Antibody variants against a helix-turn-helix DNA binding domain protein

The target was a helix-turn-helix DNA binding domain protein, represented by this sequence: MVSPMAPNAPTGLVRRMFALFHLGGVQQKRADRLAVASYVTWRRIGTTDDLTEADIKAIVATLEYWRFAGQIEYRCRRIAESMQEVSA

The starting antibody Fv, numbered sequentially along each chain, was: VH: EVQLVQSGAEVKKPGASVKVSCKASGYTFTDHYIHWVRQAPGQGLEWIGGIYPEDGDTYYRRKFQGRVTMTADTSTSTVYMELSSLRSEDTAVYYCARYPSDKEEKITGLLYWGQGTLVTVSS VL: DVQVTQSPSSLSASVGDRVTITCRSSQSVPNGGDVVFLSWYLHKPGKAPQLLIYDASNRASGVPDRFSGSGSGTDFTLTISSLQPEDFATYYCLQEHFGPPTFGQGTKVEIK

Here is the predicted structure of the unmutated complex.
Amino acid sequence: MVSPMAPNAPTGLVRRMFALFHLGGVQQKRADRLAVASYVTWRRIGTTDDLTEADIKAIVATLEYWRFAGQIEYRCRRIAESMQEVSA
Amino acid sequence: EVQLVQSGAEVKKPGASVKVSCKASGYTFTDHYIHWVRQAPGQGLEWIGGIYPEDGDTYYRRKFQGRVTMTADTSTSTVYMELSSLRSEDTAVYYCARYPSDKEEKITGLLYWGQGTLVTVSS
Amino acid sequence: DVQVTQSPSSLSASVGDRVTITCRSSQSVPNGGDVVFLSWYLHKPGKAPQLLIYDASNRASGVPDRFSGSGSGTDFTLTISSLQPEDFATYYCLQEHFGPPTFGQGTKVEIK
Repeated sequence: MVSPMAPNAPTGLVRRMFALFHLGGVQQKRADRLAVASYVTWRRIGTTDDLTEADIKAIVATLEYWRFAGQIEYRCRRIAESMQEVSA
Repeated sequence: EVQLVQSGAEVKKPGASVKVSCKASGYTFTDHYIHWVRQAPGQGLEWIGGIYPEDGDTYYRRKFQGRVTMTADTSTSTVYMELSSLRSEDTAVYYCARYPSDKEEKITGLLYWGQGTLVTVSS
Repeated sequence: DVQVTQSPSSLSASVGDRVTITCRSSQSVPNGGDVVFLSWYLHKPGKAPQLLIYDASNRASGVPDRFSGSGSGTDFTLTISSLQPEDFATYYCLQEHFGPPTFGQGTKVEIK
């Protein structure tokens, strides 16, 4: 994975990010995982290709904490639901 | 009914270790993280760490890394928190607590708490 | 670790007073889509802490309507609209966005 805005992120880090999206129940819907990514990074993420290595580290660190708190599914769902468009 | 029942008060000397237990009932013990929080006299609440009983996975606040060990015994539905190299500032009431699951409540707060265990460290 | 500072550290008030407690986080808490993982607890001597407010503004089950919470970013508020005798306690906020979760230092509310 290569981003024009950052160095290539390590493959293991990228895989962990997507594994965490799966544990959070947001991997299957593109809009849901982008909502979580946008929430954590404080900017609108329109594609995961726009994530920098720093962004991915922040997402992994945050979701790892939520997983360890036993709250990853609940929190990811809250975020995805709150960011849905009006027509959704 | 979810209940967390803790072991009794302890008095220890500096340099010793203490092991506090938290026995869980009213839910599937292996499905939920147990967190530990303490309050020293005249101080606020302080989160220490947590454990997932199914696999023993732990996460400790850095301040306690190297001095705290959390374990779980699934046969007795009990978690333990051991704090070593005790100092006088470790005198506190220690609580176990947990978040509800989505099946119980849809909230993010620590809802279920043990009654607390006073640990006194004195010479 | 994220620092959380409460103000005031203590206050004295009469039954019926409106009480406001503020919690400030050293890092801005994400608030996209109005989702804020911050909770408030009541703690009385000899008892376990009691959850009052979760997600900054939602009352936990059984918590009286006089308790409300608000805020975003770095500043969060717990309000008791009409203080009752049973509200004598120390109140804590807890930030839960960033690991490890961190409590404010507490606000002691004393009834005159």

All structures and outcomes were computed predictions, and none was confirmed by experiment.

The first variant carried heavy-chain p.Pro100Gly + p.Lys106Leu in CDR-H3, where the proline backbone hydrogen-bonded to target Gln71 and the lysine lay against target Tyr74. Per the model, recognition probably remained intact, and the starting design stayed the parent. Leucine kept the tyrosine contact, while heavy-chain Ser101 took over bonding to Gln71, perhaps compensating for the disengaged glycine.

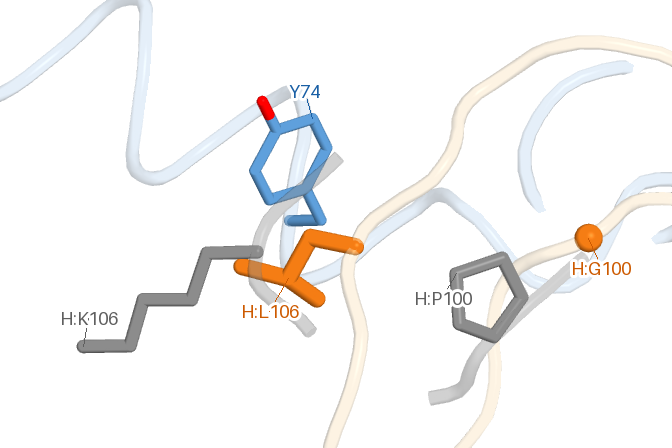
Heavy-chain p.Pro100Gly + p.Lys106Leu beside target Tyr74, with old side chains gray, new ones orange and target residues blue. Only one of the repeated predictions is pictured each time, with dashes for its possible hydrogen bonds; a bond that most other predictions lack is treated as absent in the text.

Light-chain p.Phe37Gln + p.Gly99Leu replaced a CDR-L1 ring resting on target Trp66 and Arg75 and a CDR-L3 glycine grazing target Tyr65. With these changes, the antibody was expected to bind less tightly. No reliable pose emerged, so contacts could not explain the decline.

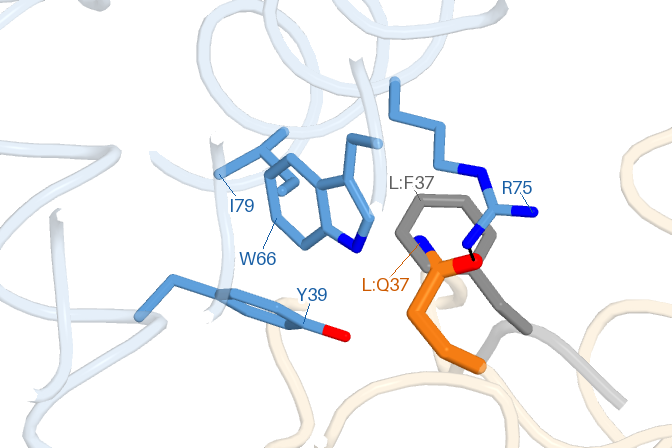
Light-chain p.Phe37Gln with target Tyr39, Trp66, Arg75 and Ile79.

Heavy-chain p.Tyr99Arg + light-chain p.Pro101Leu altered a tyrosine touching target Ala69 and Gln71 and a proline touching target Tyr65. Applied to the parent, the pair strongly disfavored predicted binding. The antibody could not be placed with confidence, and neither change could be singled out.

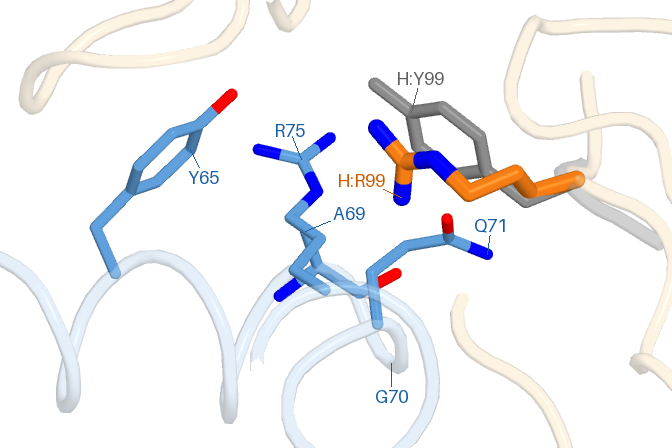
Heavy-chain p.Tyr99Arg, laid onto the parent's pose, near target Tyr65, Ala69, Gln71 and Arg75.

Light-chain p.His97Met exchanged a CDR-L3 histidine whose backbone hydrogen-bonded to target Trp66. Once it was introduced, the antibody became a tighter binder in the model, and this variant became the parent. Methionine gave up that bond but packed against target Tyr39, and heavy-chain His35 and Trp47 met target Tyr65. A flexible, nonpolar side chain probably suited the Tyr39 ring.

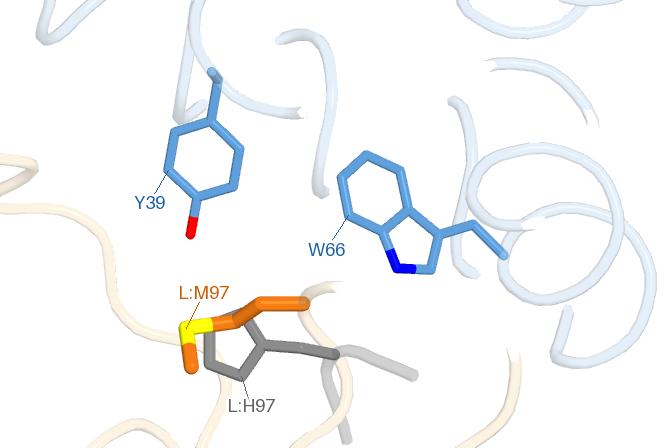
Light-chain p.His97Met with target Tyr39 and Trp66.

Light-chain p.Met97Asn then replaced the methionine lying on target Tyr39. The variant was predicted to bind worse. Asparagine hydrogen-bonded to Tyr39 and restored the backbone bond to target Trp66, suggesting that nonpolar packing was worth more here than additional hydrogen bonds.

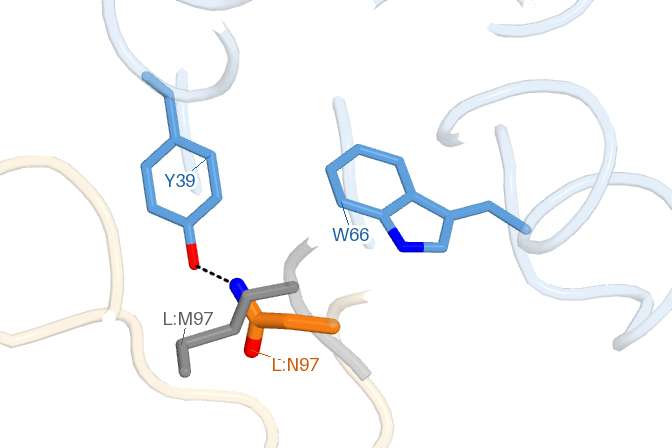
Light-chain p.Met97Asn with target Tyr39 and Trp66.

Heavy-chain p.Gly50Ser altered a CDR-H2 glycine that only brushed target Phe68. According to the model, it probably impaired recognition severely. Serine bonded to the Phe68 backbone, but heavy-chain His35 and light-chain Glu96 lost their packing against target Tyr65. Accommodating a hydroxyl may have disturbed these neighbors.

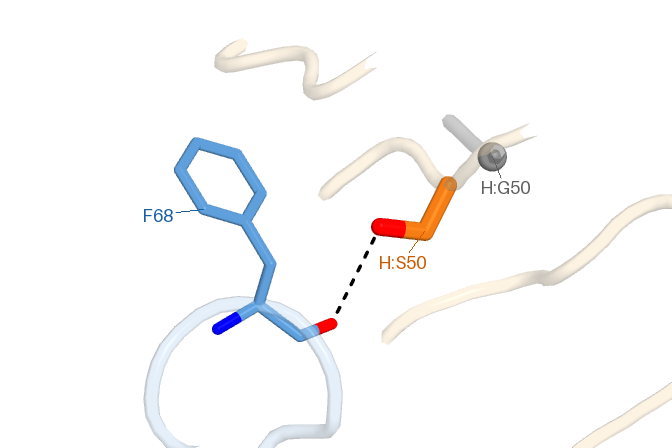
Heavy-chain p.Gly50Ser beside target Phe68.

Light-chain p.Phe37Trp enlarged a ring seated among target Tyr39, Trp66, Arg75 and Ile79. With it, weaker binding was expected. Tryptophan traded Tyr39 and Trp66 for target Tyr74 and Arg78, and the salt bridge from light-chain Asp55 to Arg78 disappeared. The indole was probably too large for the original site.

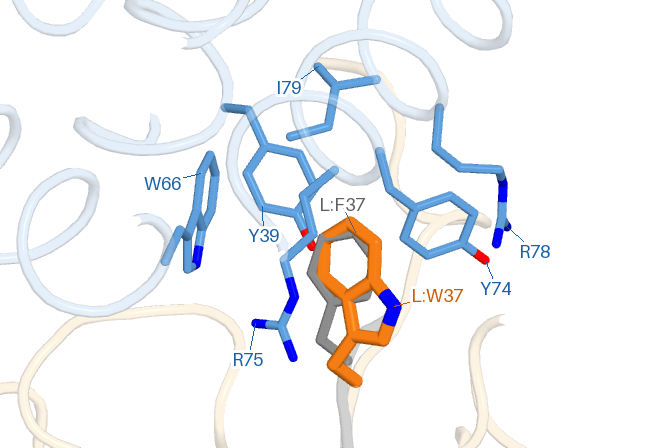
Light-chain p.Phe37Trp among target Tyr39, Trp66, Tyr74, Arg75, Arg78 and Ile79.

Heavy-chain p.Gly50Ile put a branched side chain in place of the glycine bordering target Phe68. In the parent, this disfavored modelled binding. Isoleucine reached target Phe68 and Ala69 while heavy-chain Tyr99 lost Ala69, which suggested crowding.

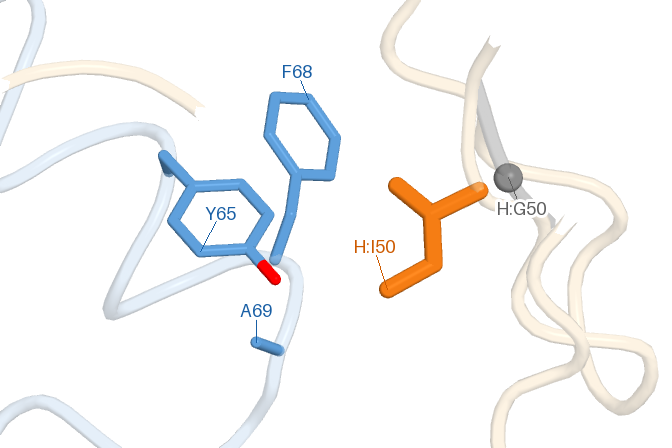
Heavy-chain p.Gly50Ile with target Tyr65, Phe68 and Ala69.

Light-chain p.Ser28Met + p.Val35Thr lay in CDR-L1. The serine scarcely reached target Trp42, while the valine touched target Tyr39, Arg78 and Ile79 and bonded to Tyr39 through its backbone. With both introduced, predicted binding was neither tighter nor weaker, and the parent was retained. Methionine settled against Trp42, and threonine kept everything except the Tyr39 packing, so gain and loss may have cancelled.

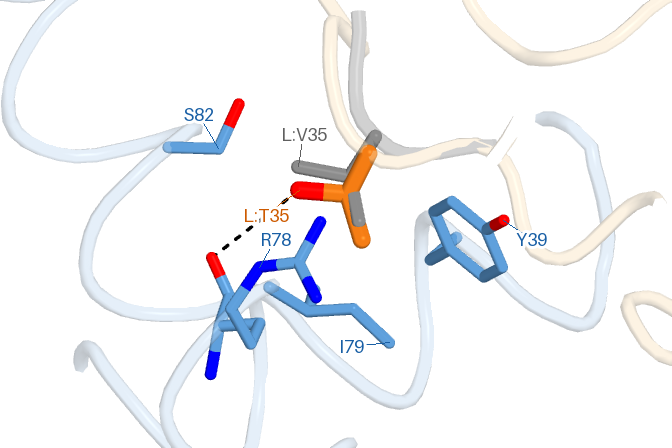
Light-chain p.Val35Thr with target Tyr39, Arg78, Ile79 and Ser82.

Heavy-chain p.Gly50Tyr + p.Asp57Trp replaced the glycine near target Phe68 and an aspartate that touched Phe68 and formed a salt bridge with target Arg67. The pair was computed to make the antibody bind far worse. No dependable pose was obtained, although added bulk and loss of the negative charge were both plausible causes.

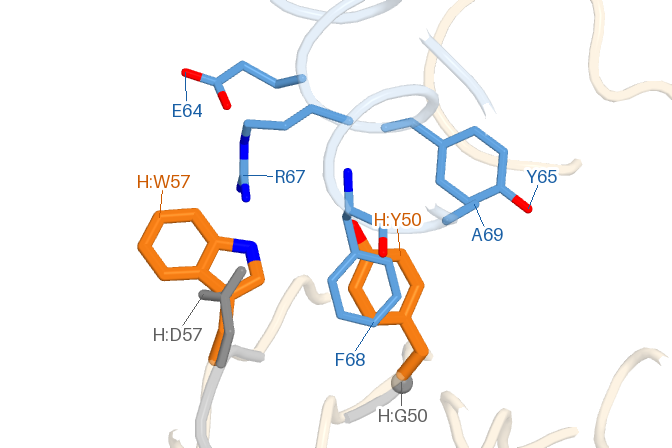
Heavy-chain p.Gly50Tyr + p.Asp57Trp, laid onto the parent's pose, near target Glu64, Tyr65, Arg67, Phe68 and Ala69.

Heavy-chain p.Gly50Pro + p.Asp57Glu changed the same two residues facing target Phe68 and Arg67. Per the model, the pair probably enhanced recognition, and it was carried forward. Proline packed against Phe68, while glutamate left that ring but preserved the salt bridge. Heavy-chain Tyr33, Tyr59 and Pro100 gained hydrogen bonds to target Arg67, Tyr65 and Gln71, respectively. A compact, nonpolar ring may have fitted where serine and isoleucine had not, although neither change was tested alone.

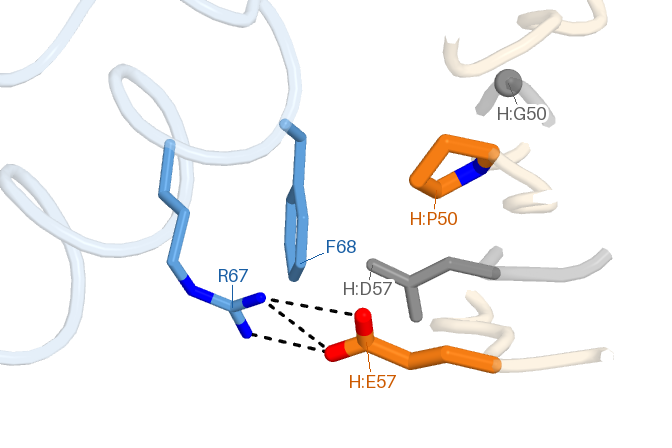
Heavy-chain p.Gly50Pro + p.Asp57Glu with target Arg67 and Phe68.

Light-chain p.Pro30Arg replaced a CDR-L1 proline lying against target Tyr39 and Trp42. With it, the antibody was expected to bind about as tightly, and the parent stood. Arginine stayed against Trp42 and bonded to its backbone, possibly offsetting the lost Tyr39 contact.

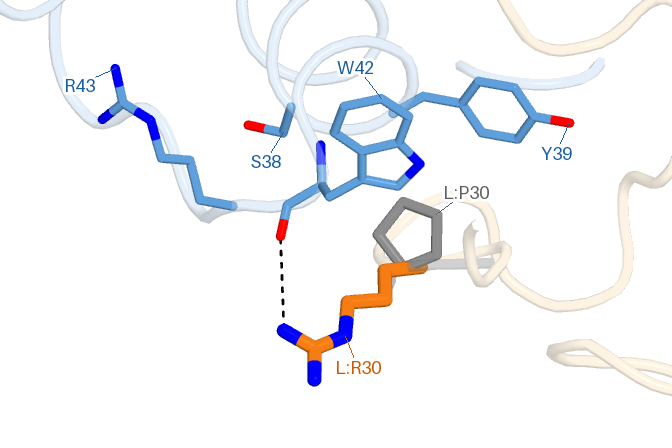
Light-chain p.Pro30Arg with target Ser38, Tyr39, Trp42 and Arg43.

Heavy-chain p.Tyr99Ile + light-chain p.Val35His altered the tyrosine on target Ala69 and the valine among target Tyr39, Arg78 and Ile79. Applied to the parent, they disfavored predicted binding. Isoleucine retained Ala69, and histidine exchanged Tyr39 packing for contact and a hydrogen bond with target Ser82. Heavy-chain Tyr59 lost target Tyr65 as light-chain Glu96 gained it. These mixed shifts identified no clear cause.

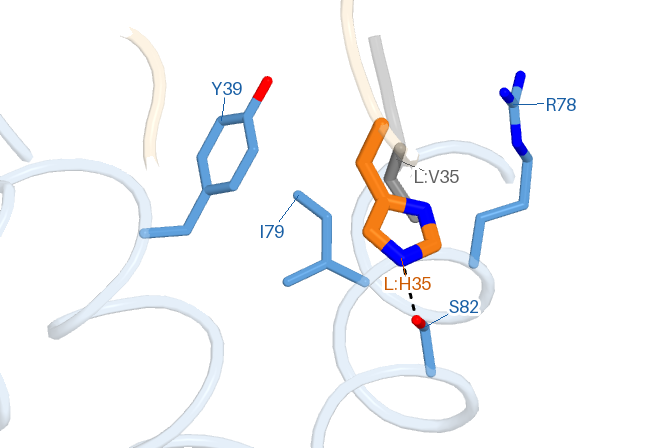
Light-chain p.Val35His with target Tyr39, Arg78, Ile79 and Ser82.

Heavy-chain p.Thr108Gly + light-chain p.Pro101Leu followed. The CDR-H3 threonine touched target Gln71 and Tyr74 and made a backbone hydrogen bond to target Arg75, while the CDR-L3 proline met target Tyr65. Once both changes were introduced, the modelled antibody became a weaker binder. Glycine only skimmed the surface and leucine found no stable partner, so lost packing at either site could have been responsible.

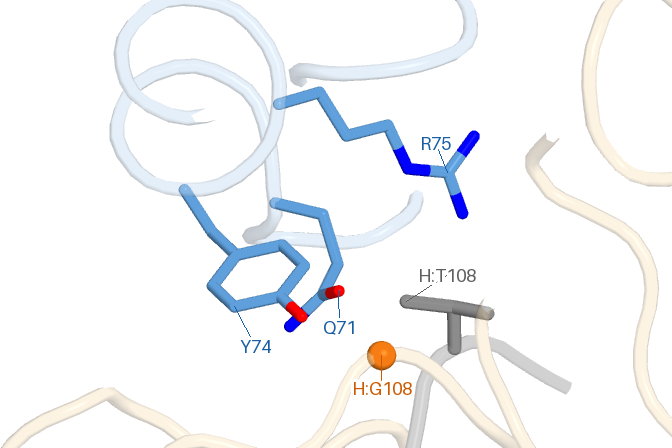
Heavy-chain p.Thr108Gly with target Gln71, Tyr74 and Arg75.

Heavy-chain p.Tyr33Phe + light-chain p.Pro100Leu changed a CDR-H1 tyrosine that hydrogen-bonded to target Arg67 and touched target Phe68, along with a CDR-L3 proline on target Tyr65. The variant was predicted to bind better and became the parent. Phenylalanine packed against both Arg67 and Phe68. Leucine made no lasting contact, but heavy-chain His35 and Tyr99 engaged Tyr65 in place of heavy-chain Tyr59. Either the less polar ring or this rearrangement might have supplied the gain.

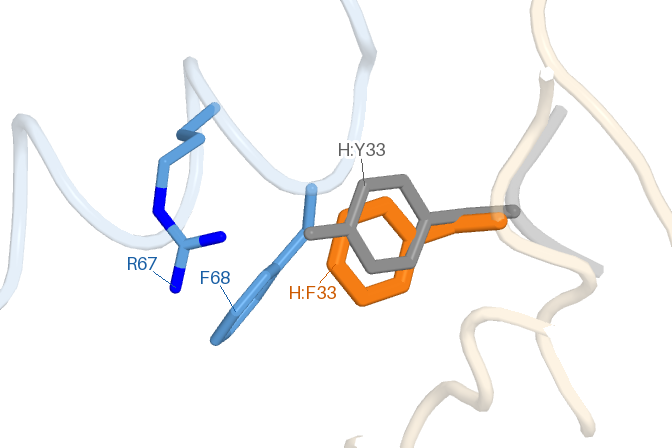
Heavy-chain p.Tyr33Phe with target Arg67 and Phe68.

Heavy-chain p.Phe33Tyr + p.Thr108Gly altered the ring on target Arg67 and Phe68 and the threonine on target Tyr74 and Arg75. In the model, the pair probably impaired recognition greatly. Tyrosine regained its bond to Arg67, glycine made only marginal contact, and heavy-chain His35 and Tyr99 no longer packed against target Tyr65. Both variants containing p.Thr108Gly had fared worse, implicating the threonine without isolating its contribution.

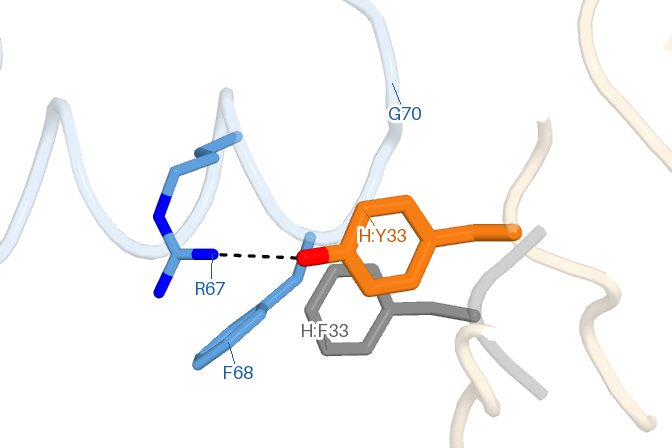
Heavy-chain p.Phe33Tyr with target Arg67, Phe68 and Gly70.

The best design overall, predicted to bind far better than the start, combined heavy-chain p.Tyr33Phe + p.Gly50Pro + p.Asp57Glu with light-chain p.His97Met + p.Pro100Leu. Its sequence was: VH: EVQLVQSGAEVKKPGASVKVSCKASGYTFTDHFIHWVRQAPGQGLEWIGPIYPEDGETYYRRKFQGRVTMTADTSTSTVYMELSSLRSEDTAVYYCARYPSDKEEKITGLLYWGQGTLVTVSS VL: DVQVTQSPSSLSASVGDRVTITCRSSQSVPNGGDVVFLSWYLHKPGKAPQLLIYDASNRASGVPDRFSGSGSGTDFTLTISSLQPEDFATYYCLQEMFGLPTFGQGTKVEIK

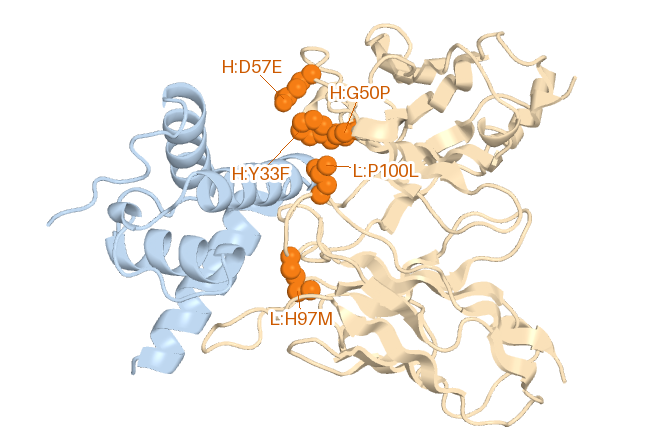
The final complex, with the target pale blue, the antibody pale orange and side chains differing from the start as orange spheres.

Taken together, the predictions favored nonpolar packing against the target's aromatic residues, with acidic partners for its arginines. In the heavy chain, this meant Phe33 and a compact Pro50 against target Phe68, Glu57 paired with target Arg67, Tyr99 on target Tyr65 and Ala69, and Thr108 on target Tyr74 and Arg75. In the light chain, it meant Val35 against target Arg78 and Ile79, Phe37 on target Trp66 and Arg75, and Pro101 on target Tyr65, with Asp55 and Glu96 forming salt bridges to target Arg78 and Arg75. Methionine was preferred to polar residues at light-chain position 97, although its Tyr39 contact was not evident in the final complex, and light-chain positions 28 and 30 tolerated change near target Trp42.

The predictions disfavored polar or bulky residues at heavy-chain position 50, a larger ring at light-chain position 37, and combinations that removed heavy-chain Tyr99 or Thr108 or light-chain Pro101. Hydrogen bonds gained at the expense of existing packing generally brought no predicted benefit.